Student: The target is an Enterobacteriaceae protein implicated in DNA repair function with RecA and MutS.

Target sequence: MTDEIDSDANNTHELTAEVARALIARGWRLTTAESCTGGNLAAALCAQADTAAFYDTGVVTFSDEAKRNVLQVRAETLAVHSAVSEACVQEMSSGILALAGADIAIAVSGYAGPEGGEDGTPAGTVWFAWNFRGQTETKTDVLCRRL

Starting minibinder: MLTLRFILEDYARKVGASLDTPEERERTSRSKEPYIVLRALYKLKVLMYMRFGIEFPAVPPEEQREIEEAIRRNQ

Here is the predicted structure of the unmutated complex.
């Protein structure tokens, strides 16, 4: 397990470097909103020597209230669909794009712990959103996926 | 041909399989963050390629280096 984790950390570092180079080459800036990863996505991005060239802002919004206040996730979305949902992670990605003024956002919301969520959401459920703003001549383009 | 997508999908399968026993579930529950981070960044690469034509190496770094050297030898 530890050796596998060390190997995955090396793969993550290399992958992050590739992404960073592509973003920098195009003058694109990345932002992140995290709920279930404790800032580890931001940490991976910040481990790059040239982080400031492509990444300024990442937030961790642990509670529903934080998602509402920081990222402008709608109360209805949280009440109807929960924090671990396609609708929530899509709104998180839009909120962080607006807050940071970036070109691309990754938002992650889920329950990665062993106990699952209070609403019965199984442990291991994670939703992702990738949101592209201004990368084409079209409006923000959001793609959401479940793990 | 091996791609980063295949490697990550294979890793996701292995992690899922390792969660099938009580011992593995306990051991890997806190370690899922590296996989989540890797998945988020890998998918960003795929989307950048699909939407904007940004190409990335599809092979592990070691194989990539070998391929690049072979290309140089044939130039």
């Amino acid at each position: 397990m530890t050796d596998e984790i060390d190997s995955d950390a090396n793969n993550t570092h290399e992958l992050t470097a590739e992404v960073a180079r592509a973003l920098i080459a195009r003058g694109w800036r990345l932002t992140t909103a995290e709920s279930c990863t404790g800032g580890n996505l931001a940490a991976a991005l910040c481990a790059q020597a040239d982080t400031a060239a492509f990444y300024d802002t990442g937030v961790v919004t642990f509670s529903d209230e934080a998602k509402r206040n920081v990222l402008q996730v709608r109360a209805e979305t949280l009440a109807v669909h929960s924090a671990v949902s396609e609708a929530c992670v899509q709104e998180m990605s839009s909120g962080i794009l607006a807050l940071a003024g970036a070109d691309i956002a990754i938002a992650v919301s889920g329950y990665a712990g062993p106990e699952g969520g209070e609403d019965g959401t199984p442990a291991g459920t994670v939703w992702f959103a990738w949101n592209f703003r201004g990368q084409t001549e079209t409006k923000t383009d959001v793609l959401c996926r479940r793990l | 041909m091996l791609t980063l997508r295949f490697i990550l999908e294979d890793y996701a399968r292995k992690v899922g399989a390792s969660l099938d026993t009580p011992e593995e579930r306990e051991r890997t529950s806190r370690s899922k963050e590296p996989y989540i981070v890797l998945r988020a960044l890998y998918k960003l690469k795929v989307l950048m390629y699909m939407r904007f034509g940004i190409e990335f190496p599809a092979v592990p770094p070691e194989e990539q280096r070998e391929i690049e050297e072979a290309i140089r030898r044939n130039q």

Tutor: All structures and effects here come from computation rather than experiment.

Student: Is the S31R+K43V mutant predicted to be the better binder?

Tutor: Yes, predicted far better, and it becomes the parent sequence. Binder Arg31 forms a salt bridge with target Asp8, where serine had no steady contact. Val43 keeps lysine's packing against target Trp130 without holding a positive charge near Arg145. The pose shifts, bringing binder Asp20 to target Arg146 and binder Thr28 to target Gly124. Better charge matching plausibly helps, though neither replacement is isolated.

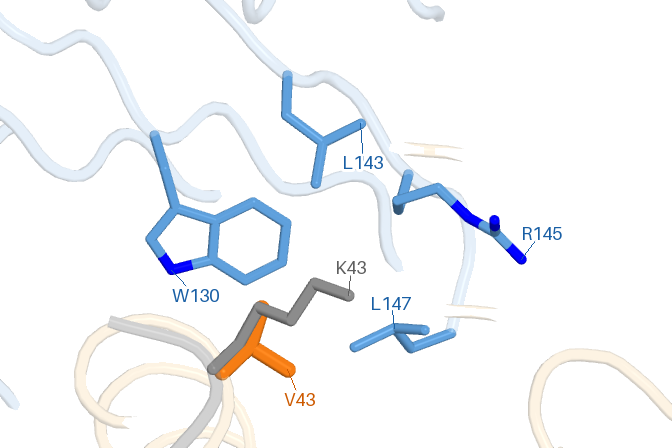
K43V, with the old side chain gray, the new one orange, and target Trp130, Leu143, Arg145 and Leu147 blue. These views use one predicted model apiece and draw its polar contacts as dashes; a bond that most other predictions lack is treated as absent in the text.

Student: True or false: L19Y would outperform the parent sequence.

Tutor: False, it is predicted to underperform. Leu19, in a binder loop, rests against target Leu147. Tyrosine loses that contact, perhaps because its larger ring fits poorly.

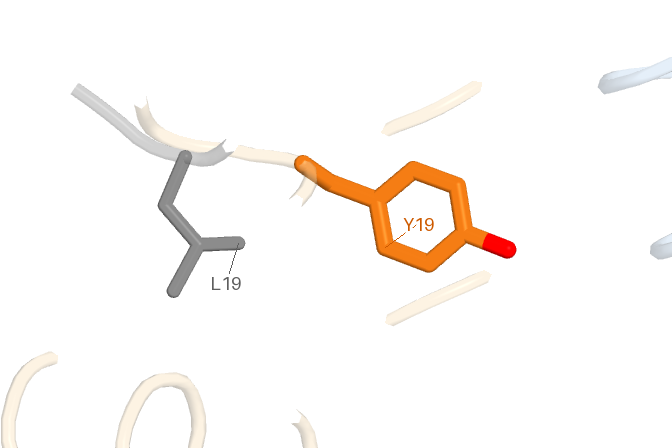
L19Y, with the old binder laid onto the new pose and no target residue close enough to draw.

Student: Does K32R+L44M favour binding or disfavour it?

Tutor: It strongly disfavours predicted binding, and no reliable complex emerges. In the parent's second helix, Lys32 only grazes the target, while Leu44 nestles among target Leu30, Ile106, Trp130 and Phe132. Disturbing that hydrophobic cluster is the likelier cause, but either replacement could contribute.

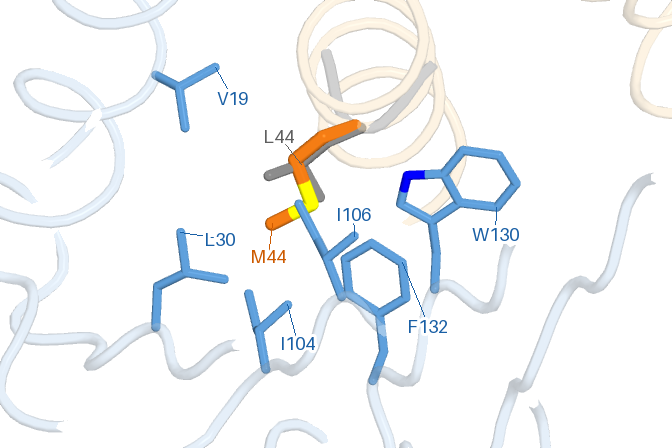
L44M among target Val19, Leu30, Ile104, Ile106, Trp130 and Phe132.

Student: Does Y42H+R51P make the association less stable?

Tutor: Yes, much less stable in the prediction, with no dependable placement. Binder Tyr42 only brushes target Leu15, but Arg51 lies against target Phe132 and pairs with Asp141. Proline cannot make that salt bridge and may also distort the second helix.

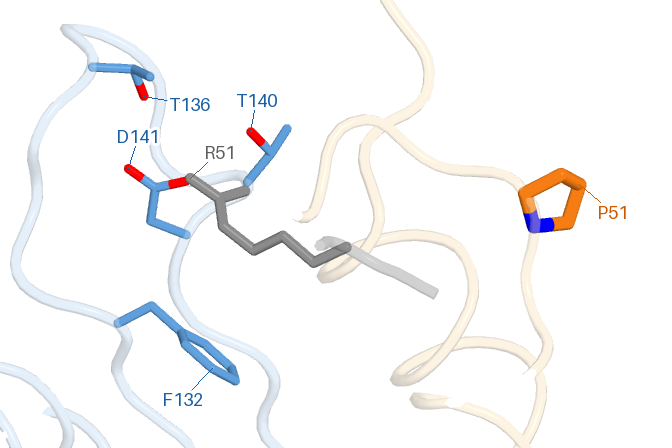
R51P laid onto the earlier pose, near target Phe132, Thr136, Thr140 and Asp141.

Student: Is T28H predicted to be the better binder?

Tutor: No, predicted worse. Thr28, on the binder's second helix, touches target Gly124, where histidine may be too bulky. That contact disappears, the pose shifts, and binder Asp20 loses its salt bridge to target Arg146.

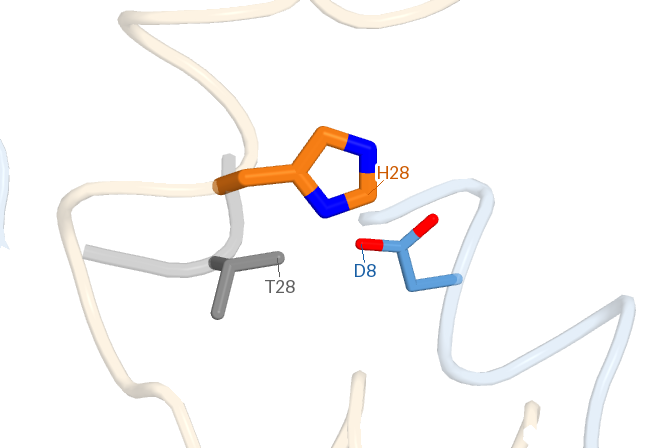
T28H and target Asp8, with the old binder laid onto the new pose.

Student: True or false: L47M+V59I would outperform the parent sequence.

Tutor: False, it is expected to underperform. Binder position 47, on the second helix, meets target Trp130, Phe132 and Leu143 with either side chain, and loop position 59 has no steady contact either way. The contacts don't explain the decline.

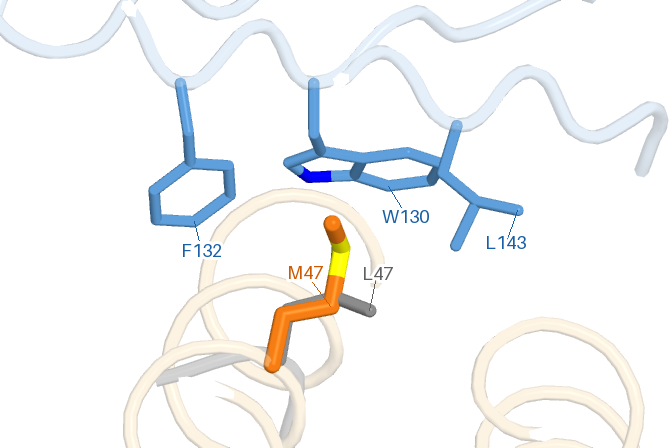
L47M beside target Trp130, Phe132 and Leu143.

Student: Does L47M alone favour binding or disfavour it?

Tutor: It strongly disfavours predicted binding. Methionine keeps the same neighbours, but the binder shifts and its Asp20 parts from target Arg146. Both Met47 mutants fall behind, suggesting that branched leucine fits this aromatic patch better than flexible methionine.

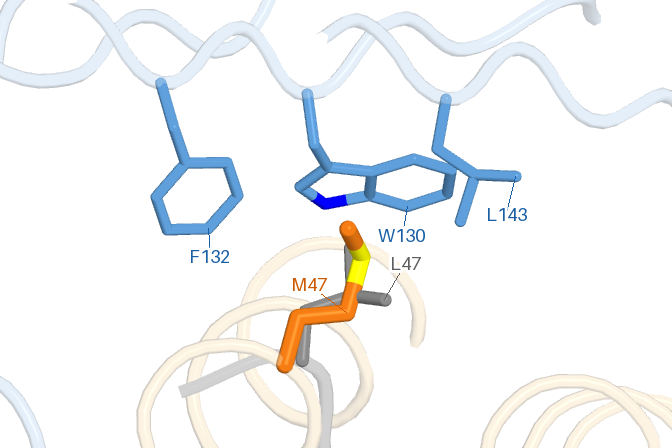
L47M as a single replacement, with target Trp130, Phe132 and Leu143.

Student: Does R5D+E33L make the association less stable?

Tutor: Yes, it is modelled as less stable. Asp5 removes a positive charge from the binder's strand near target Arg145, but helical Leu33 keeps only target Thr37, whereas glutamate also reached Asn40. The pose shifts away from target Arg146 and Gly124. These losses may outweigh any relief of repulsion.

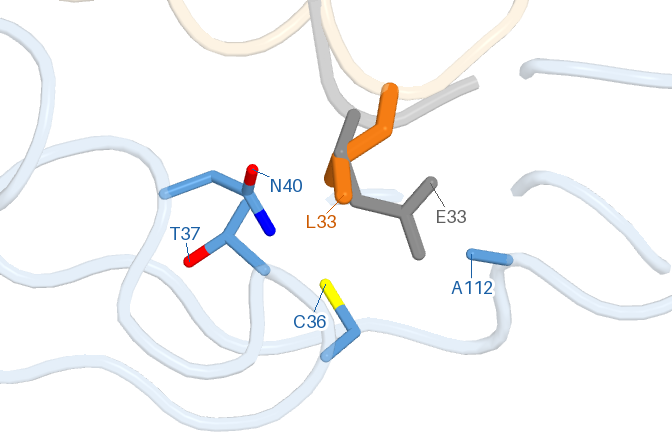
E33L near target Cys36, Thr37, Asn40 and Ala112.

Student: Is L44I+I54E predicted to be the better binder?

Tutor: No, predicted far worse, with no trustworthy pose. Isoleucine branches closer to the backbone than binder Leu44 and may fit its hydrophobic pocket badly. Glutamate puts a charge where the binder's loop residue Ile54 lay against target Arg26 and Trp28. Either could be responsible.

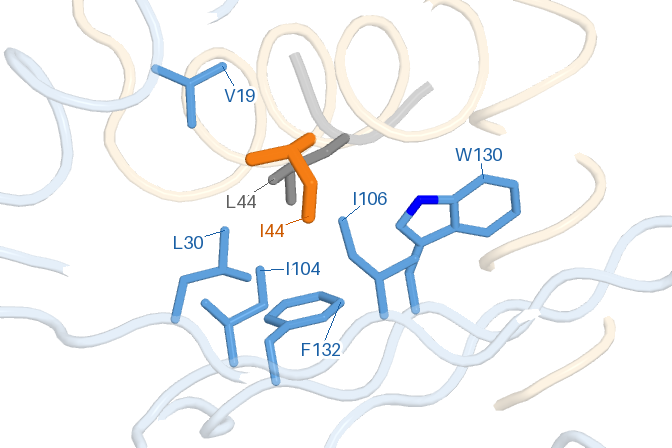
L44I among target Val19, Leu30, Ile104, Ile106, Trp130 and Phe132.

Student: True or false: R30H+V37A would outperform the parent sequence.

Tutor: False, it is predicted to underperform badly. On the binder's second helix, His30 loses arginine's salt bridge to target Glu4. Ala37 still meets target Asn40 and Leu41, but offers less nonpolar surface than valine. The pose shifts, and both replacements may cost something.

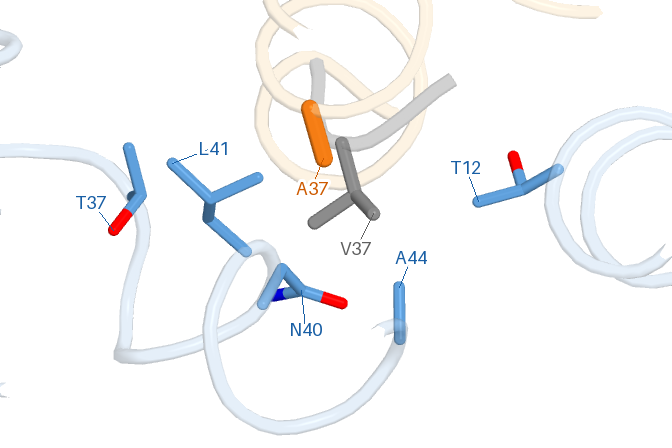
V37A with target Thr12, Thr37, Asn40, Leu41 and Ala44.

Student: Does R25H+F56L favour binding or disfavour it?

Tutor: It heavily disfavours computed binding. The binder's helical Arg25 lay along target Pro122, Gly124 and Thr125, while histidine only skims Ala112 and Gly113. The binder's loop residue Phe56 covered target Glu18 and Ala22, while leucine holds neither. Shorter side chains seem to loosen two separate patches.

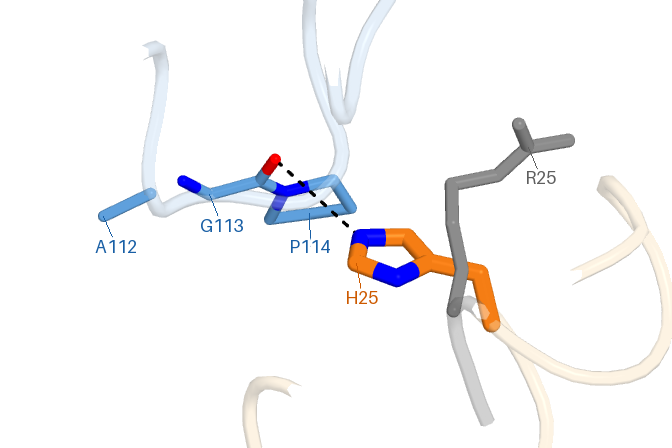
R25H near target Ala112, Gly113 and Pro114, with the old binder laid onto the new pose.

Student: Does E33N+R39L make the association less stable?

Tutor: Yes, predicted stability falls. On the binder's second helix, Asn33 keeps target Thr37 but loses Asn40, and position 39 trades target Leu147 for Phe128. The new hydrophobic contact apparently fails to compensate, as the shifted binder also releases target Arg146 and Gly124.

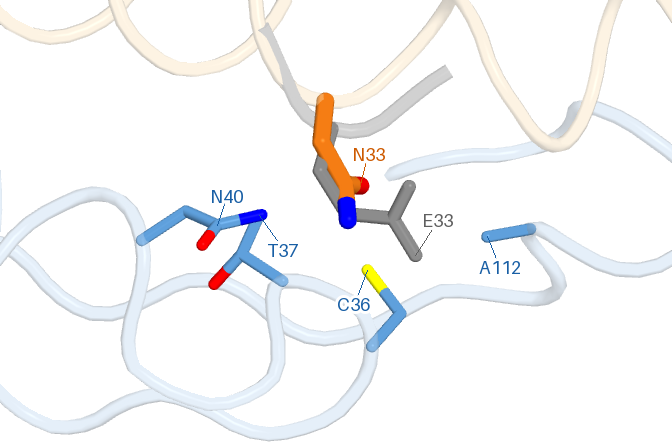
E33N beside target Cys36, Thr37, Asn40 and Ala112.

Student: Is E33A predicted to be the better binder?

Tutor: No, predicted worse. Alanine still touches target Thr37 and Asn40, so the contacts give no clear reason. Since the leucine and asparagine mutants also trail, glutamate's length and polarity may suit this spot, though only alanine is tested alone.

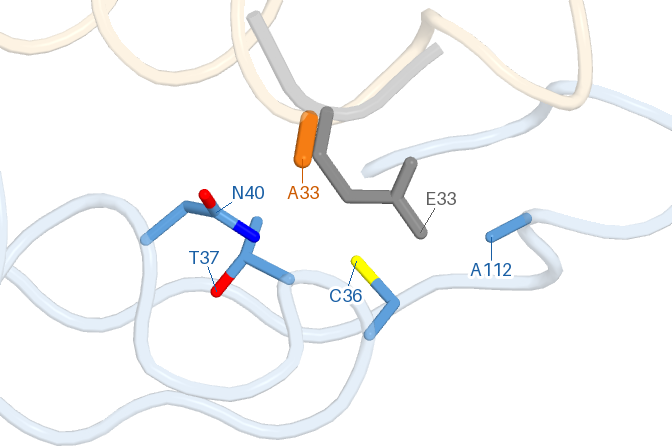
E33A with target Cys36, Thr37, Asn40 and Ala112.

Student: True or false: L38N+P57K would outperform the parent sequence.

Tutor: False, it is expected to fall far behind. Binder Leu38 leans on the target helix at Asn11 and Thr12. Asparagine exchanges that packing for a hydrogen bond to Thr12, and binder Leu41 loses target Leu15. Lys57, in a binder loop, only grazes target Glu18 and Arg21. The hydrogen bond may be poor compensation for the packing.

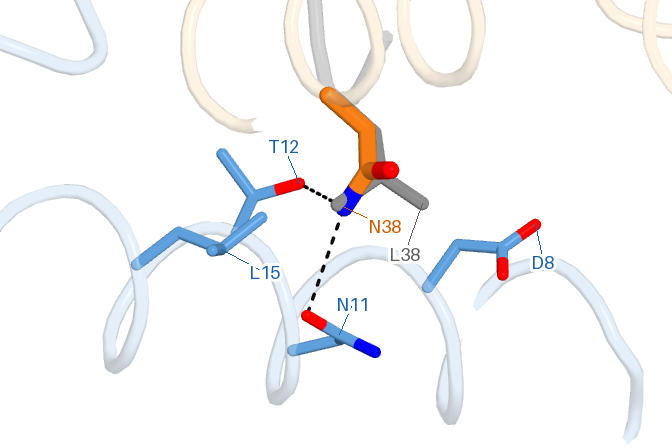
L38N against target Asp8, Asn11, Thr12 and Leu15.

Student: Does D20S+S29I favour binding or disfavour it?

Tutor: It strongly disfavours modelled binding. Ser20, in a binder loop, gives up the salt bridge to target Arg146. Helical position 29 moves from target Ala123 to Gly124, which binder Thr28 releases. Lost charge pairing and added bulk are both plausible causes.

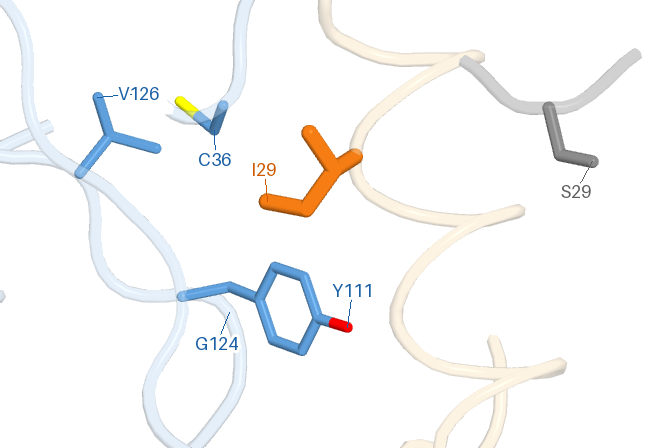
S29I near target Cys36, Tyr111, Gly124 and Val126, with the old binder laid onto the new pose.

Student: Does I7T make the association less stable?

Tutor: No, it is predicted to become far more stable, and this mutant is the new parent sequence. Ile7, on the binder's strand, had no steady contact, whereas threonine meets target Pro122 and Thr125. The pose shifts: binder Leu2 forms a backbone hydrogen bond with target Trp130, and Met1 reaches target Gln90 and Asn131. Smaller, polar and comfortable in strands, threonine may let the two proteins' strands pair. That apparently outweighs losing the contacts of binder Asp20 and Thr28.

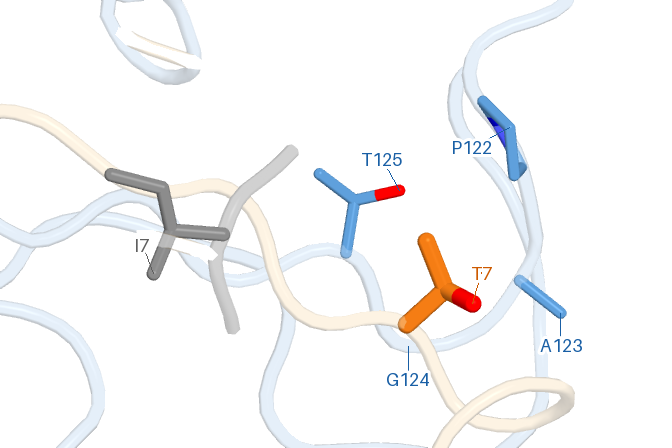
I7T with target Pro122, Ala123, Gly124 and Thr125, the old binder laid onto the new pose.

Student: Is V43L predicted to be the better binder?

Tutor: No, predicted far worse. Both side chains touch target Trp130, but binder Leu8 loses target Ala123 and binder Ala40 loses target Leu41, although Leu44 gains target Ile106. Leucine's extra bulk may disturb the fit, but the contacts hardly explain so large a drop.

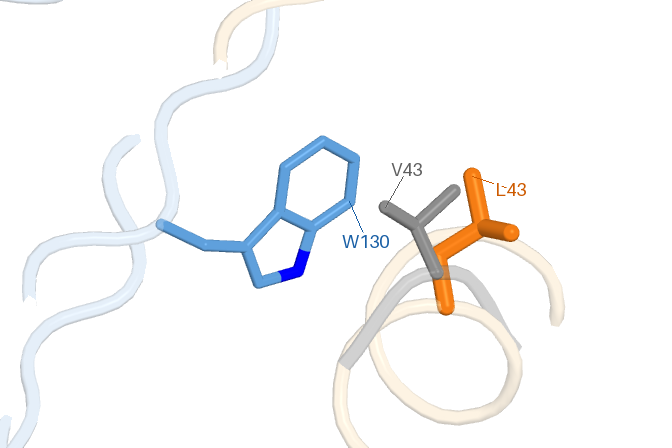
V43L against target Trp130.

Student: True or false: K32M+K45A would outperform the parent sequence.

Tutor: True, it is predicted to outperform it, and both replacements stay. Yet both helical positions lose contacts. Met32 gives up lysine's hydrogen bond to the backbone of target Gly124, and Ala45 gives up a salt bridge to target Glu18 and most packing against Leu15 and Val19. Meanwhile, binder Leu8 switches its backbone hydrogen bond from target Ala123 to Gly124, Tyr35 gains target Asp8, and Leu44 gains target Ile106. Removing Lys32 may free Gly124 for strand pairing, but neither replacement is tested alone.

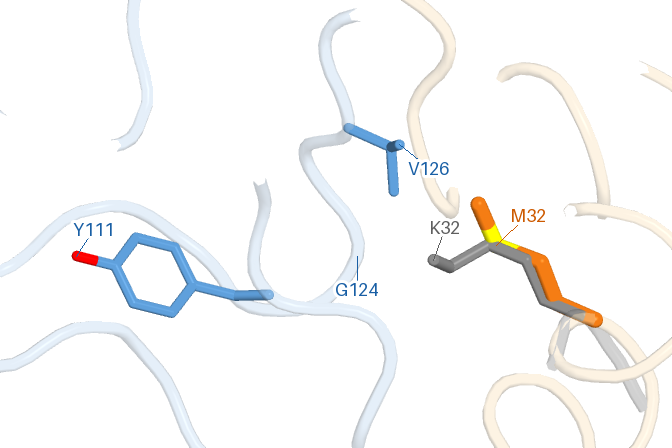
K32M near target Tyr111, Gly124 and Val126.

Student: Which design is best overall?

Tutor: That last mutant, carrying I7T+S31R+K32M+K43V+K45A. It is predicted to bind far better than the start, with a confidently modelled interface.

Final sequence: MLTLRFTLEDYARKVGASLDTPEERERTSRRMEPYIVLRALYVLAVLMYMRFGIEFPAVPPEEQREIEEAIRRNQ

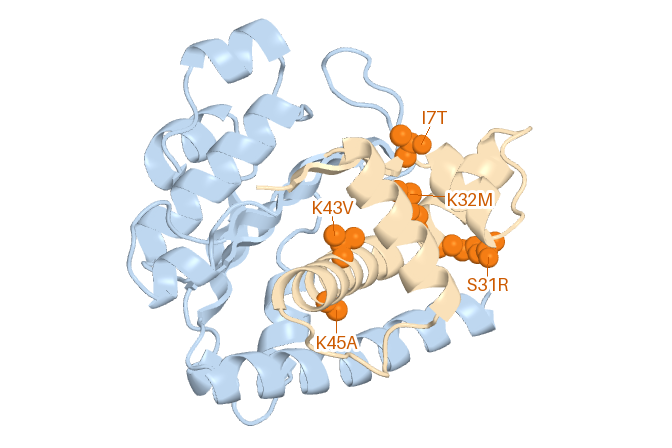
The final complex, with the target pale blue, the binder pale orange and side chains that differ from the start as orange spheres.

Student: What does this target want from a binder?

Tutor: The predictions favour a paired strand beside a largely hydrophobic helix face. Binder Leu2, Leu4, Phe6 and Leu8 make backbone hydrogen bonds to target Trp130, Phe128, Val126 and Gly124, with threonine preferred over isoleucine at position 7.

On the binder's helix, nonpolar Ile36, Val37, Leu38 and Leu41 line the interface. Around target Trp130, the predictions favour compact valine at 43, leucine at 47 and probably leucine at 44. Further along, binder Phe52, Ile54 and Phe56 supply large nonpolar side chains to cover target Trp28 and the adjacent helix. Glutamate is preferred over alanine at binder position 33, at least in the earlier pose.

The predictions argue against leucine at 43 and methionine at 47. Less certainly, since the evidence comes from paired replacements, they argue against lysine at 43, proline within the helix, and polar residues at 38 or 54. Individual salt bridges appear expendable when backbone pairing and packing improve in exchange.